# Mutating a minibinder against the thioesterase THEM4

The target is acyl-coenzyme A thioesterase THEM4 from an Armatimonadota bacterium.

Target sequence: MRAEFTPSQLHVGYDGVVHGGIIAALIDDALANIWFVRGQEALTAKIEVRFREEVRPGERLLISAHPTGAKAGLMTGRAEVARADGSIVAEGSGFLTVKGLS

Starting binder sequence: SEESVEFRLPYTVRADSAEELERKFREVERQAAEEIRRIAREEGVSPRMEALLRRQAGFLLLLDYIAARAAAEREGIVFVEGPLSFRISI

Here is the predicted structure of the unmutated complex.
Amino acid sequence: MRAEFTPSQLHVGYDGVVHGGIIAALIDDALANIWFVRGQEALTAKIEVRFREEVRPGERLLISAHPTGAKAGLMTGRAEVARADGSIVAEGSGFLTVKGLS
Amino acid sequence: SEESVEFRLPYTVRADSAEELERKFREVERQAAEEIRRIAREEGVSPRMEALLRRQAGFLLLLDYIAARAAAEREGIVFVEGPLSFRISI
Repeated sequence: MRAEFTPSQLHVGYDGVVHGGIIAALIDDALANIWFVRGQEALTAKIEVRFREEVRPGERLLISAHPTGAKAGLMTGRAEVARADGSIVAEGSGFLTVKGLS
Repeated sequence: SEESVEFRLPYTVRADSAEELERKFREVERQAAEEIRRIAREEGVSPRMEALLRRQAGFLLLLDYIAARAAAEREGIVFVEGPLSFRISI
């Protein structure tokens, strides 16, 4: 699973820097999309995000995510947010559970 | 990952109240849904990709709306200029 997104001035949190919550939301979304494309709706139970570099509006972000495990209604994944030049601005991992028991 | 789609929808919203802002963002959501339906019908994306496009567009518009709502509360008038733009690959 891969995505591209360019934050704008609308997403700025502090003095020209894209809000960390936007970056964390992109990671959470990417982790969920791994399973969504496999026909699974999952609820995030936990994510861990490491912010490495500040992001400014106008920077094109390359988001990638892949599964790291799936068993008994627990799904795990890892995600990465990079610039076009390959520098890593953030990385994350998460545990997700299957949504909507009957 | 073989299937990839780039989505772009220009939009603008100017609003003087939370009610107007919400109404106009709902209109952008409808426009996004219509454009995704057109892409799916005319360009032949898989049903799974169509569902993902809808999810992604809704997610990114929600982020835009939340930020615009906060700006409107501080400043009373808000102007948001798109586009809603992203690429996604599976």

All structures and outcomes described here are predicted by computation, and none has been measured.

Trial 1. The starting binder is the first parent, and it receives R55M and D64M in its second helix. Arg55 hydrogen-bonds to target Asn33 and leans on target Phe36, while Asp64 touches target Leu10 and hydrogen-bonds to target His11. The pair ranks far lower and is dropped. The methionines still reach Phe36 and Leu10, but the hydrogen bonds disappear. Losing polar pairing is a plausible cause, though neither mutation can be singled out.

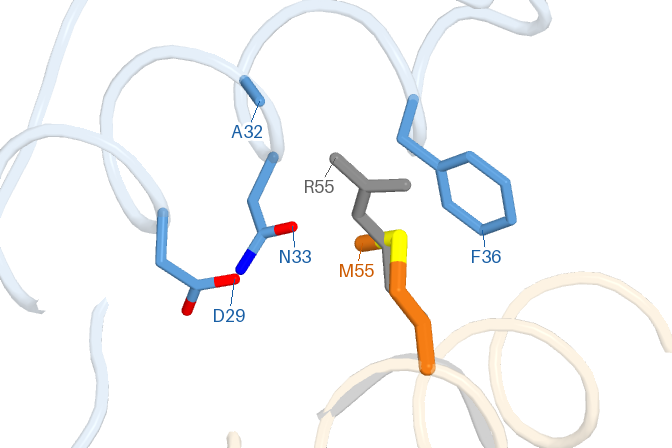
R55M near target Asn33 and Phe36, with the old side chain in gray, the new one in orange and target residues in blue. In every panel, a dashed line is a polar contact in that particular model; the text goes by what most predictions agree on, which may be fewer bonds.

Trial 2. L60F changes a second-helix leucine that rests against target Phe5. The modelled interface improves, and this design becomes the parent. Phe60 keeps the Phe5 contact and also reaches target Leu26, while binder Ile88 shifts from target Met1 to Ala3. The larger, flat ring probably fills this hydrophobic patch more completely.

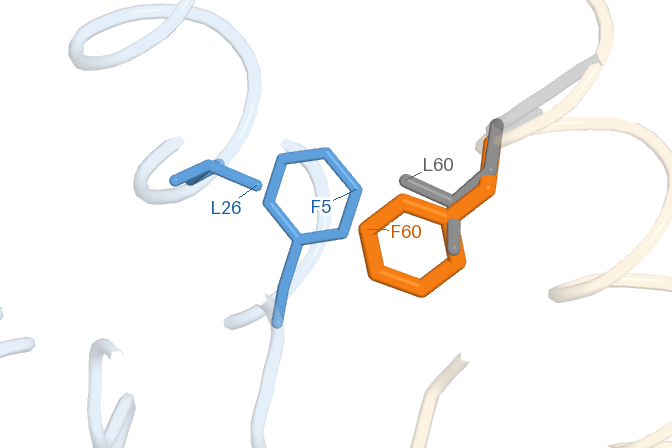
L60F beside target Phe5 and Leu26.

Trial 3. R48G and Q56F come together. Arg48 lies against target Val37, and Gln56 hydrogen-bonds to target Asp29 and Asn33. The variant scores below the parent. Gly48 has no lasting contact, and Phe56 sits against target Met1, Ala3 and Asn33 without those hydrogen bonds. Either loss could matter, as could glycine's tendency to loosen a helix.

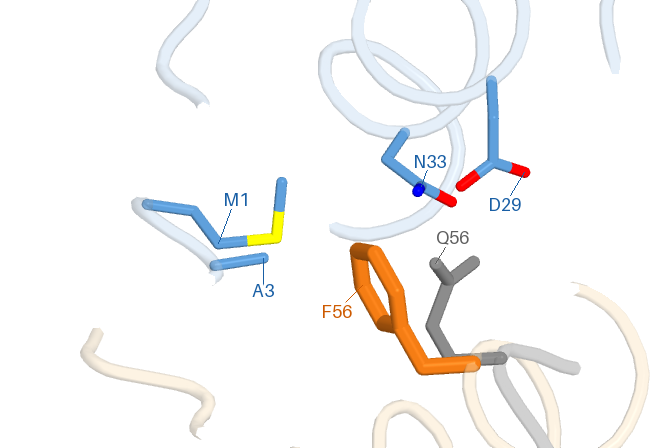
Q56F among target Met1, Ala3, Asp29 and Asn33.

Trial 4. Q56R and F60S replace the glutamine bonded to target Asp29 and Asn33 and the ring touching target Phe5 and Leu26. The combination is computed to be strongly unfavorable. Arg56 bonds instead to the backbone of target Glu4, and Ser60 makes no persistent contact. The binder gives up its original polar partners and a hydrophobic contact at once, which may explain the size of the drop.

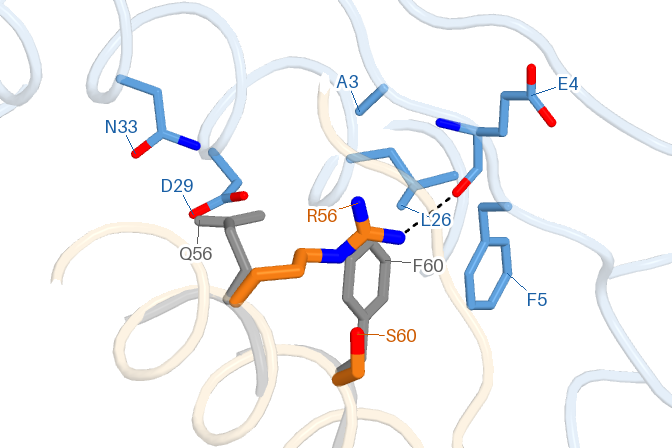
Q56R and F60S with target Glu4, Phe5, Leu26, Asp29 and Asn33.

Trial 5. A51R puts a long, charged side chain where a helical alanine touches target Phe36. The design ranks about level with the parent, which is retained. Arg51 also touches Phe36 and finds no additional partner, so there seems to be room here but little for the charge to do.

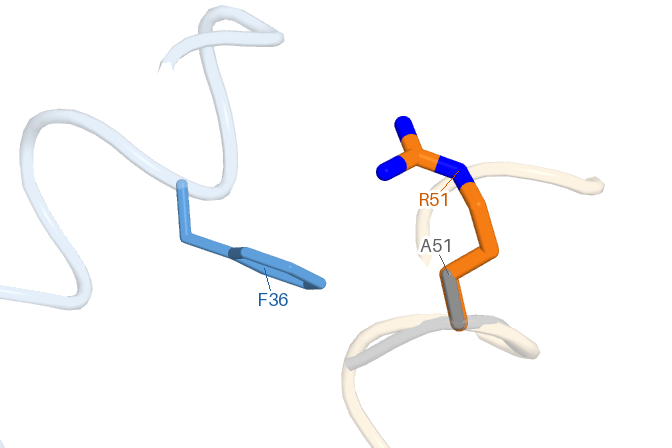
A51R next to target Phe36.

Trial 6. F59Y adds a hydroxyl to the second-helix ring that lies across target Ala25, Leu26 and Asp29. The modelled interface deteriorates sharply. Tyr59 gains a hydrogen bond to the Ala25 backbone but loses Leu26, and binder Leu63 comes away from target Ile22. Accommodating the hydroxyl probably displaces hydrophobic packing that is worth more than the new bond.

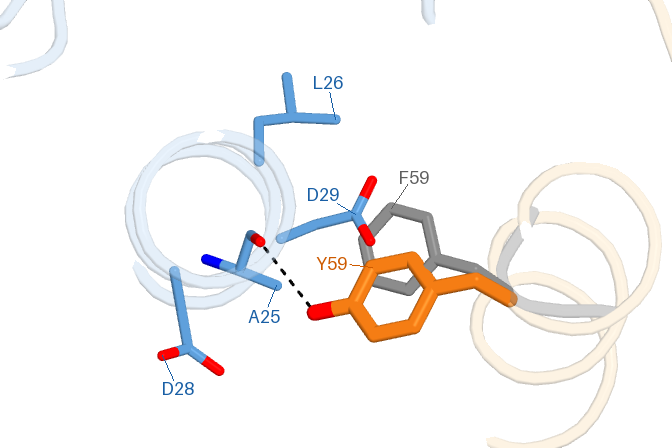
F59Y with target Ala25, Leu26, Asp28 and Asp29.

Trial 7. I90L alters the binder's last residue, which ends its fourth strand and contacts target Val37. The mutation is predicted to be harmless, but it offers no gain and is not kept. Leu90 meets the same valine, suggesting that either branching pattern suits this spot.

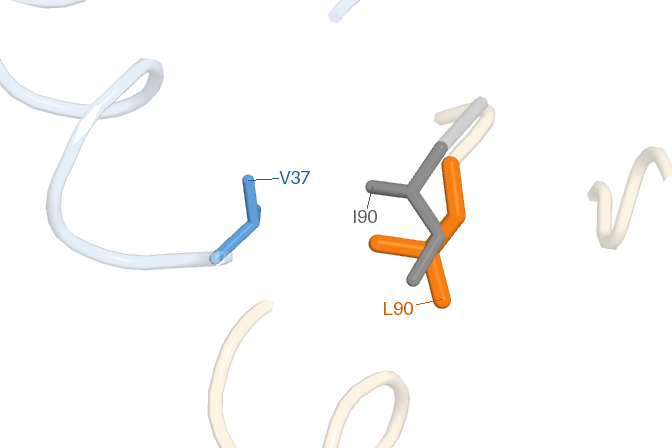
I90L beside target Val37.

Trial 8. Q56L is combined with F59Y, changing the glutamine paired with target Asp29 and Asn33 and the ring over target Ala25, Leu26 and Asp29. This design scores far below the parent. Leu56 touches only target Met1, and Tyr59 again trades Leu26 for a bond to the Ala25 backbone. Since F59Y is already very costly alone, the leucine's own effect is unclear, except that it provides no rescue.

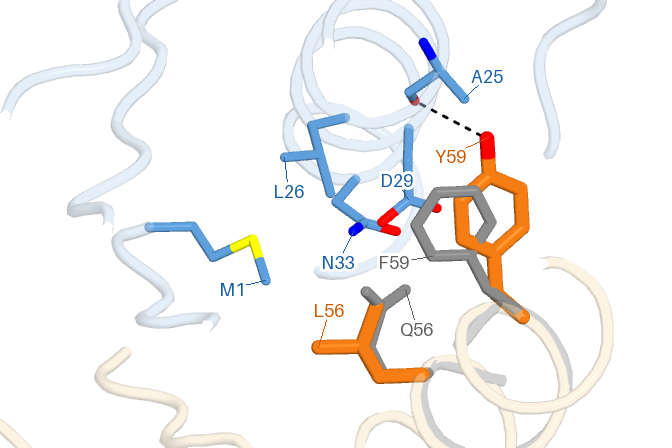
Q56L and F59Y with target Met1, Ala25, Leu26, Asp29 and Asn33.

Trial 9. F60I swaps the ring contacting target Phe5 and Leu26 for a branched aliphatic side chain. It ranks lower. Ile60 holds Phe5 but not Leu26, and binder Ile88 returns from target Ala3 to Met1, much as in the starting design. Hydrophobicity alone seems insufficient to match phenylalanine, so size or ring shape probably matters.

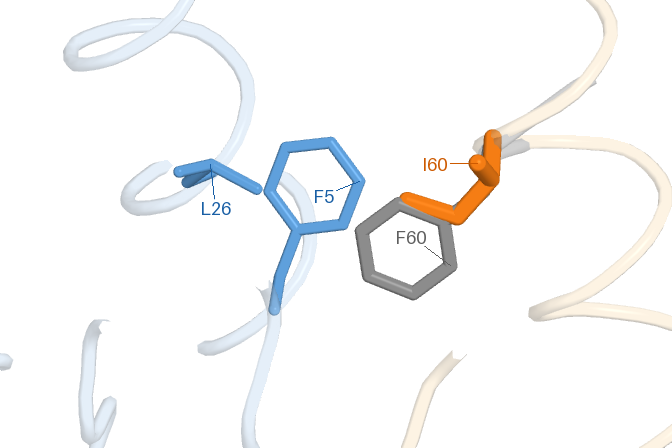
F60I near target Phe5 and Leu26.

Trial 10. D64F and R87H alter the second helix and fourth strand. Asp64 contacts target Leu10 and bonds to target His11, while Arg87 forms both a backbone hydrogen bond and a salt bridge with target Glu4. Together they are predicted to be very harmful. Phe64 lies against target Phe5, Ser8 and His11 without the aspartate's hydrogen bond, and His87 keeps the backbone pairing but loses the salt bridge. Either polar loss might contribute.

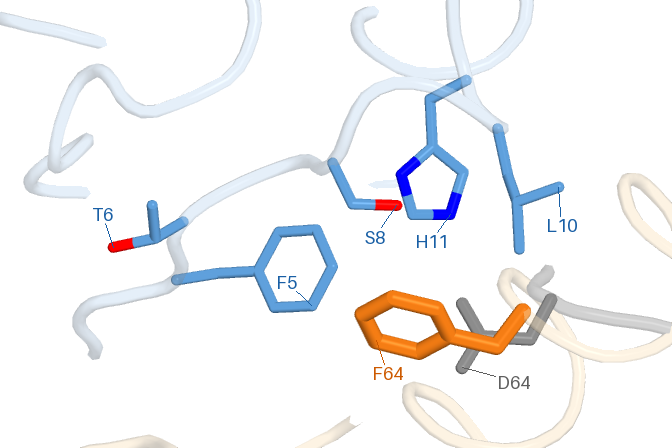
D64F among target Phe5, Ser8, Leu10 and His11.

Trial 11. L63H and F86H replace a helical leucine touching target Ile22 and a strand phenylalanine that only grazes target Glu4. The result ranks far lower. His63 merely brushes target Ile22 and Ala25, and His86 remains marginal to the interface. A polar ring may suit the Ile22 patch poorly, although F86H could also disturb the binder's own fold.

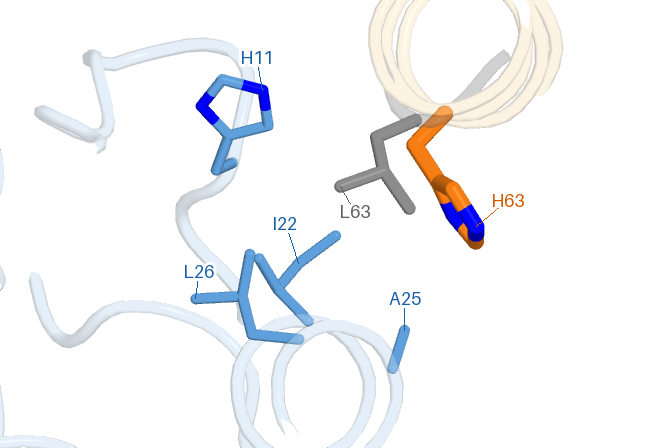
L63H with target His11, Ile22, Ala25 and Leu26.

Trial 12. L63D changes only the leucine that sits against target Ile22. It is computed to be highly unfavorable. Asp63 still contacts Ile22, and binder Leu52 loses target Val37, so the contacts alone hardly explain so large a fall. The likely cost is stripping water from a carboxylate to hold it against a nonpolar surface.

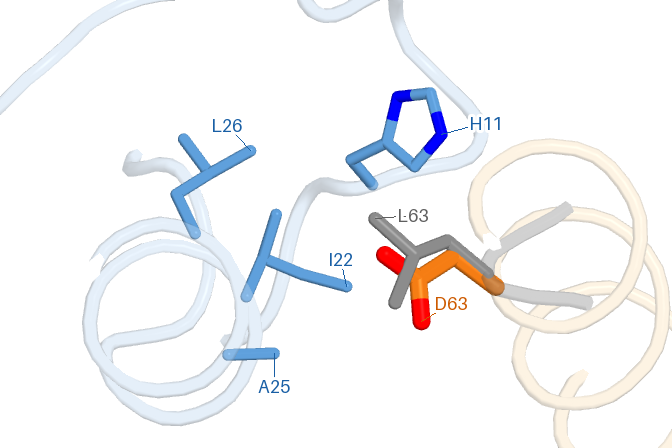
L63D near target His11, Ile22, Ala25 and Leu26.

Trial 13. F60P and D64F replace the ring on target Phe5 and Leu26 and the aspartate at target Leu10 and His11. The variant scores far below the parent. The binder cannot be placed reliably on the target, leaving no new contacts to interpret. Proline may disrupt the second helix, but its effect cannot be separated from that of D64F.

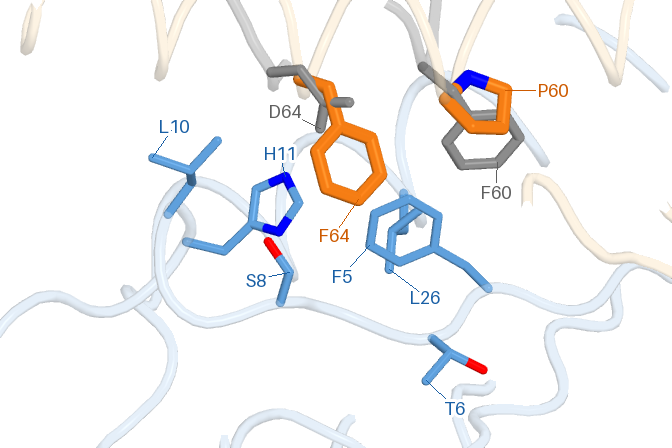
F60P and D64F with target Phe5, Leu10, His11 and Leu26.

Trial 14. A67G and S89T change a helical alanine touching target Leu10 and a strand serine that contacts target Arg2 and pairs with its backbone. The design ranks higher, so both mutations join Phe60 in the new parent. Gly67 has only a faint contact with Leu10, while Thr89 preserves the serine's interactions. These contacts do not explain the gain. Threonine's preference for strands could steady the backbone pairing, but neither mutation is tested alone.

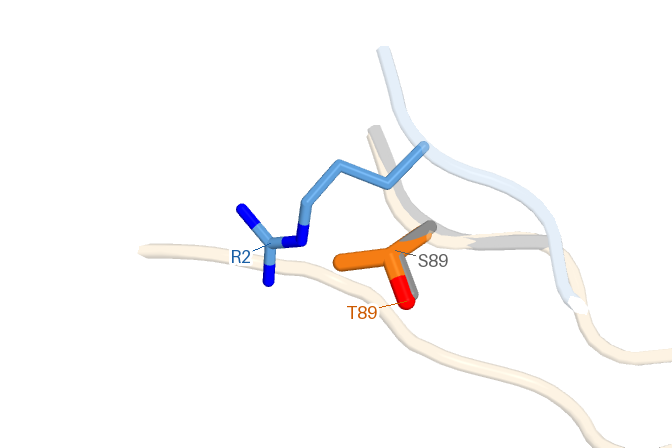
S89T beside target Arg2.

Trial 15. Q56Y replaces the glutamine that hydrogen-bonds to target Asp29 and Asn33. The modelled interface deteriorates. Tyr56 nevertheless bonds to the same partners and adds contacts with target Met1 and Ala3, while binder Arg87 loses its salt bridge to target Glu4. The bulky ring may nudge the neighboring strands, which suggests that fit matters here as well as hydrogen bonding.

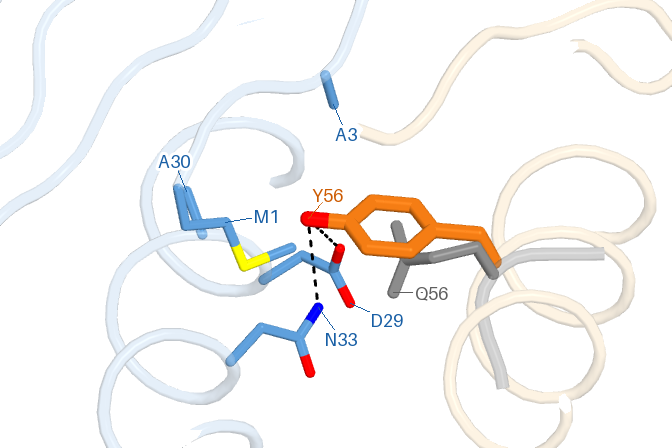
Q56Y among target Met1, Ala3, Asp29 and Asn33.

Trial 16. D64F, now on its own, replaces the aspartate touching target Leu10 and bonded to target His11. It is predicted to be very harmful. Phe64 contacts target Phe5, Leu10 and His11, and binder Leu63 gains a Phe5 contact and a backbone hydrogen bond to His11. These additions apparently cannot replace a small, charged side chain paired with the histidine, a reading that also fits the methionine in trial 1.

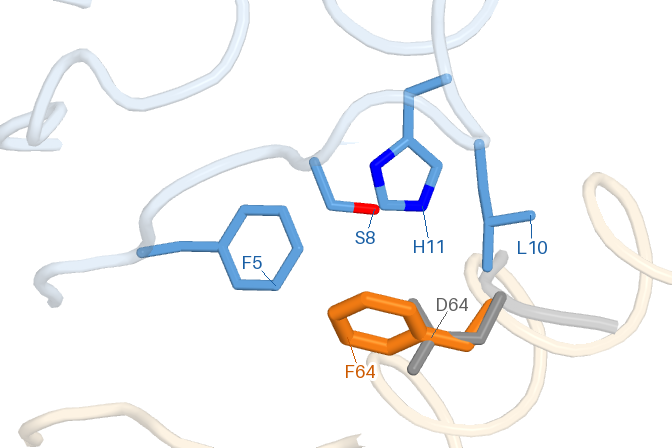
D64F with target Phe5, Ser8, Leu10 and His11.

Trial 17. E43Q and F60L change a first-helix glutamate with no lasting target contact and the ring that, in this parent, touches only target Phe5. The pair ranks lower. Gln43 remains out of contact and Leu60 still meets Phe5, so the contacts reveal no clear loss. The result agrees with the preference for phenylalanine in trials 2 and 9, perhaps reflecting fuller packing against Phe5, though E43Q may contribute.

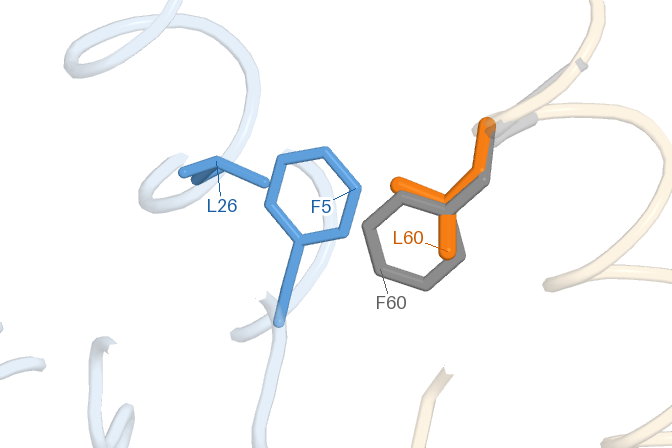
F60L beside target Phe5 and Leu26.

Trial 18. R48L and R55L replace two helical arginines. Arg48 touches target Val37, and Arg55 lies against target Phe36 while bonding to target Asn33. The change is computed to be roughly neutral, and the parent stays. The leucines maintain the Val37 and Phe36 contacts, the bond from position 55 disappears, and binder Leu52 picks up target Met1. The arginines seem to serve mainly through their nonpolar stems, which makes D64M the likelier source of the drop in trial 1.

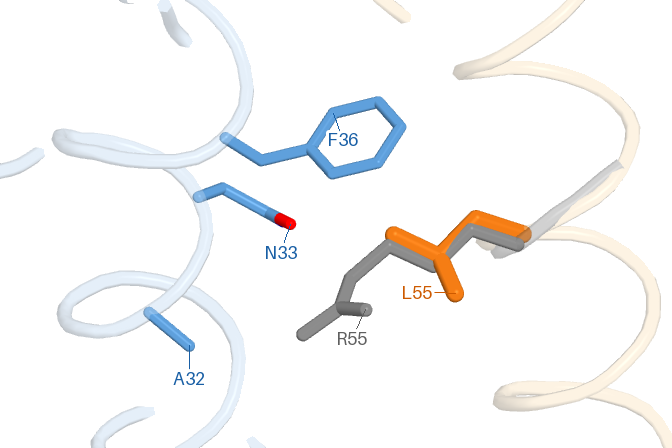
R55L near target Ala32, Asn33 and Phe36.

The best design overall comes from trial 14 and carries L60F, A67G and S89T. It ranks far higher than the starting binder, and its interface is predicted with confidence.

Final binder sequence: SEESVEFRLPYTVRADSAEELERKFREVERQAAEEIRRIAREEGVSPRMEALLRRQAGFFLLLDYIGARAAAEREGIVFVEGPLSFRITI

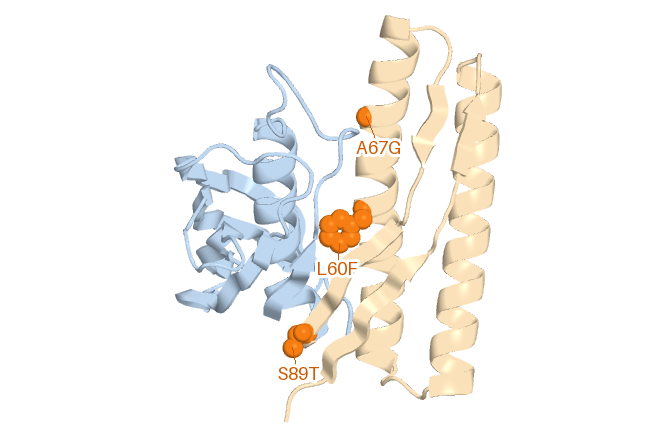
The final complex, with the target in pale blue, the binder in pale orange and the side chains that differ from the start as orange spheres.

For this target, the predictions favor a helix with a closely fitted hydrophobic center. That means binder Phe59 over target Ala25 and Leu26, binder Phe60 against target Phe5, and binder Leu63 on target Ile22. Phenylalanine is preferred to tyrosine at 59 and to leucine or isoleucine at 60. On either side of this center, compact polar residues are favored: binder Gln56 for target Asp29 and Asn33, and binder Asp64 for target His11.

Alongside the helix, the favored design pairs a strand with the target's N-terminal strand. Binder Arg87 and Thr89 bond to the backbones of target Glu4 and Arg2, and binder Ile88 touches target Ala3. Salt bridges link binder Arg87 to target Glu4 and binder Glu2 to target Arg2, though their separate value is untested. Thr89 and Gly67 are supported only as a pair. Binder positions 48, 51, 55 and 90, around target Phe36 and Val37, appear more tolerant, accepting some substitutions that preserve nonpolar contact.

The predictions argue against charge at binder position 63, an added hydroxyl at 59, and aromatic bulk at 56 or 64. Serine or proline at 60 also looks risky, although each appears only alongside another mutation. Extra contacts are no guarantee of a higher rank, since Tyr56, Tyr59 and Phe64 all add interactions and still score below their parents.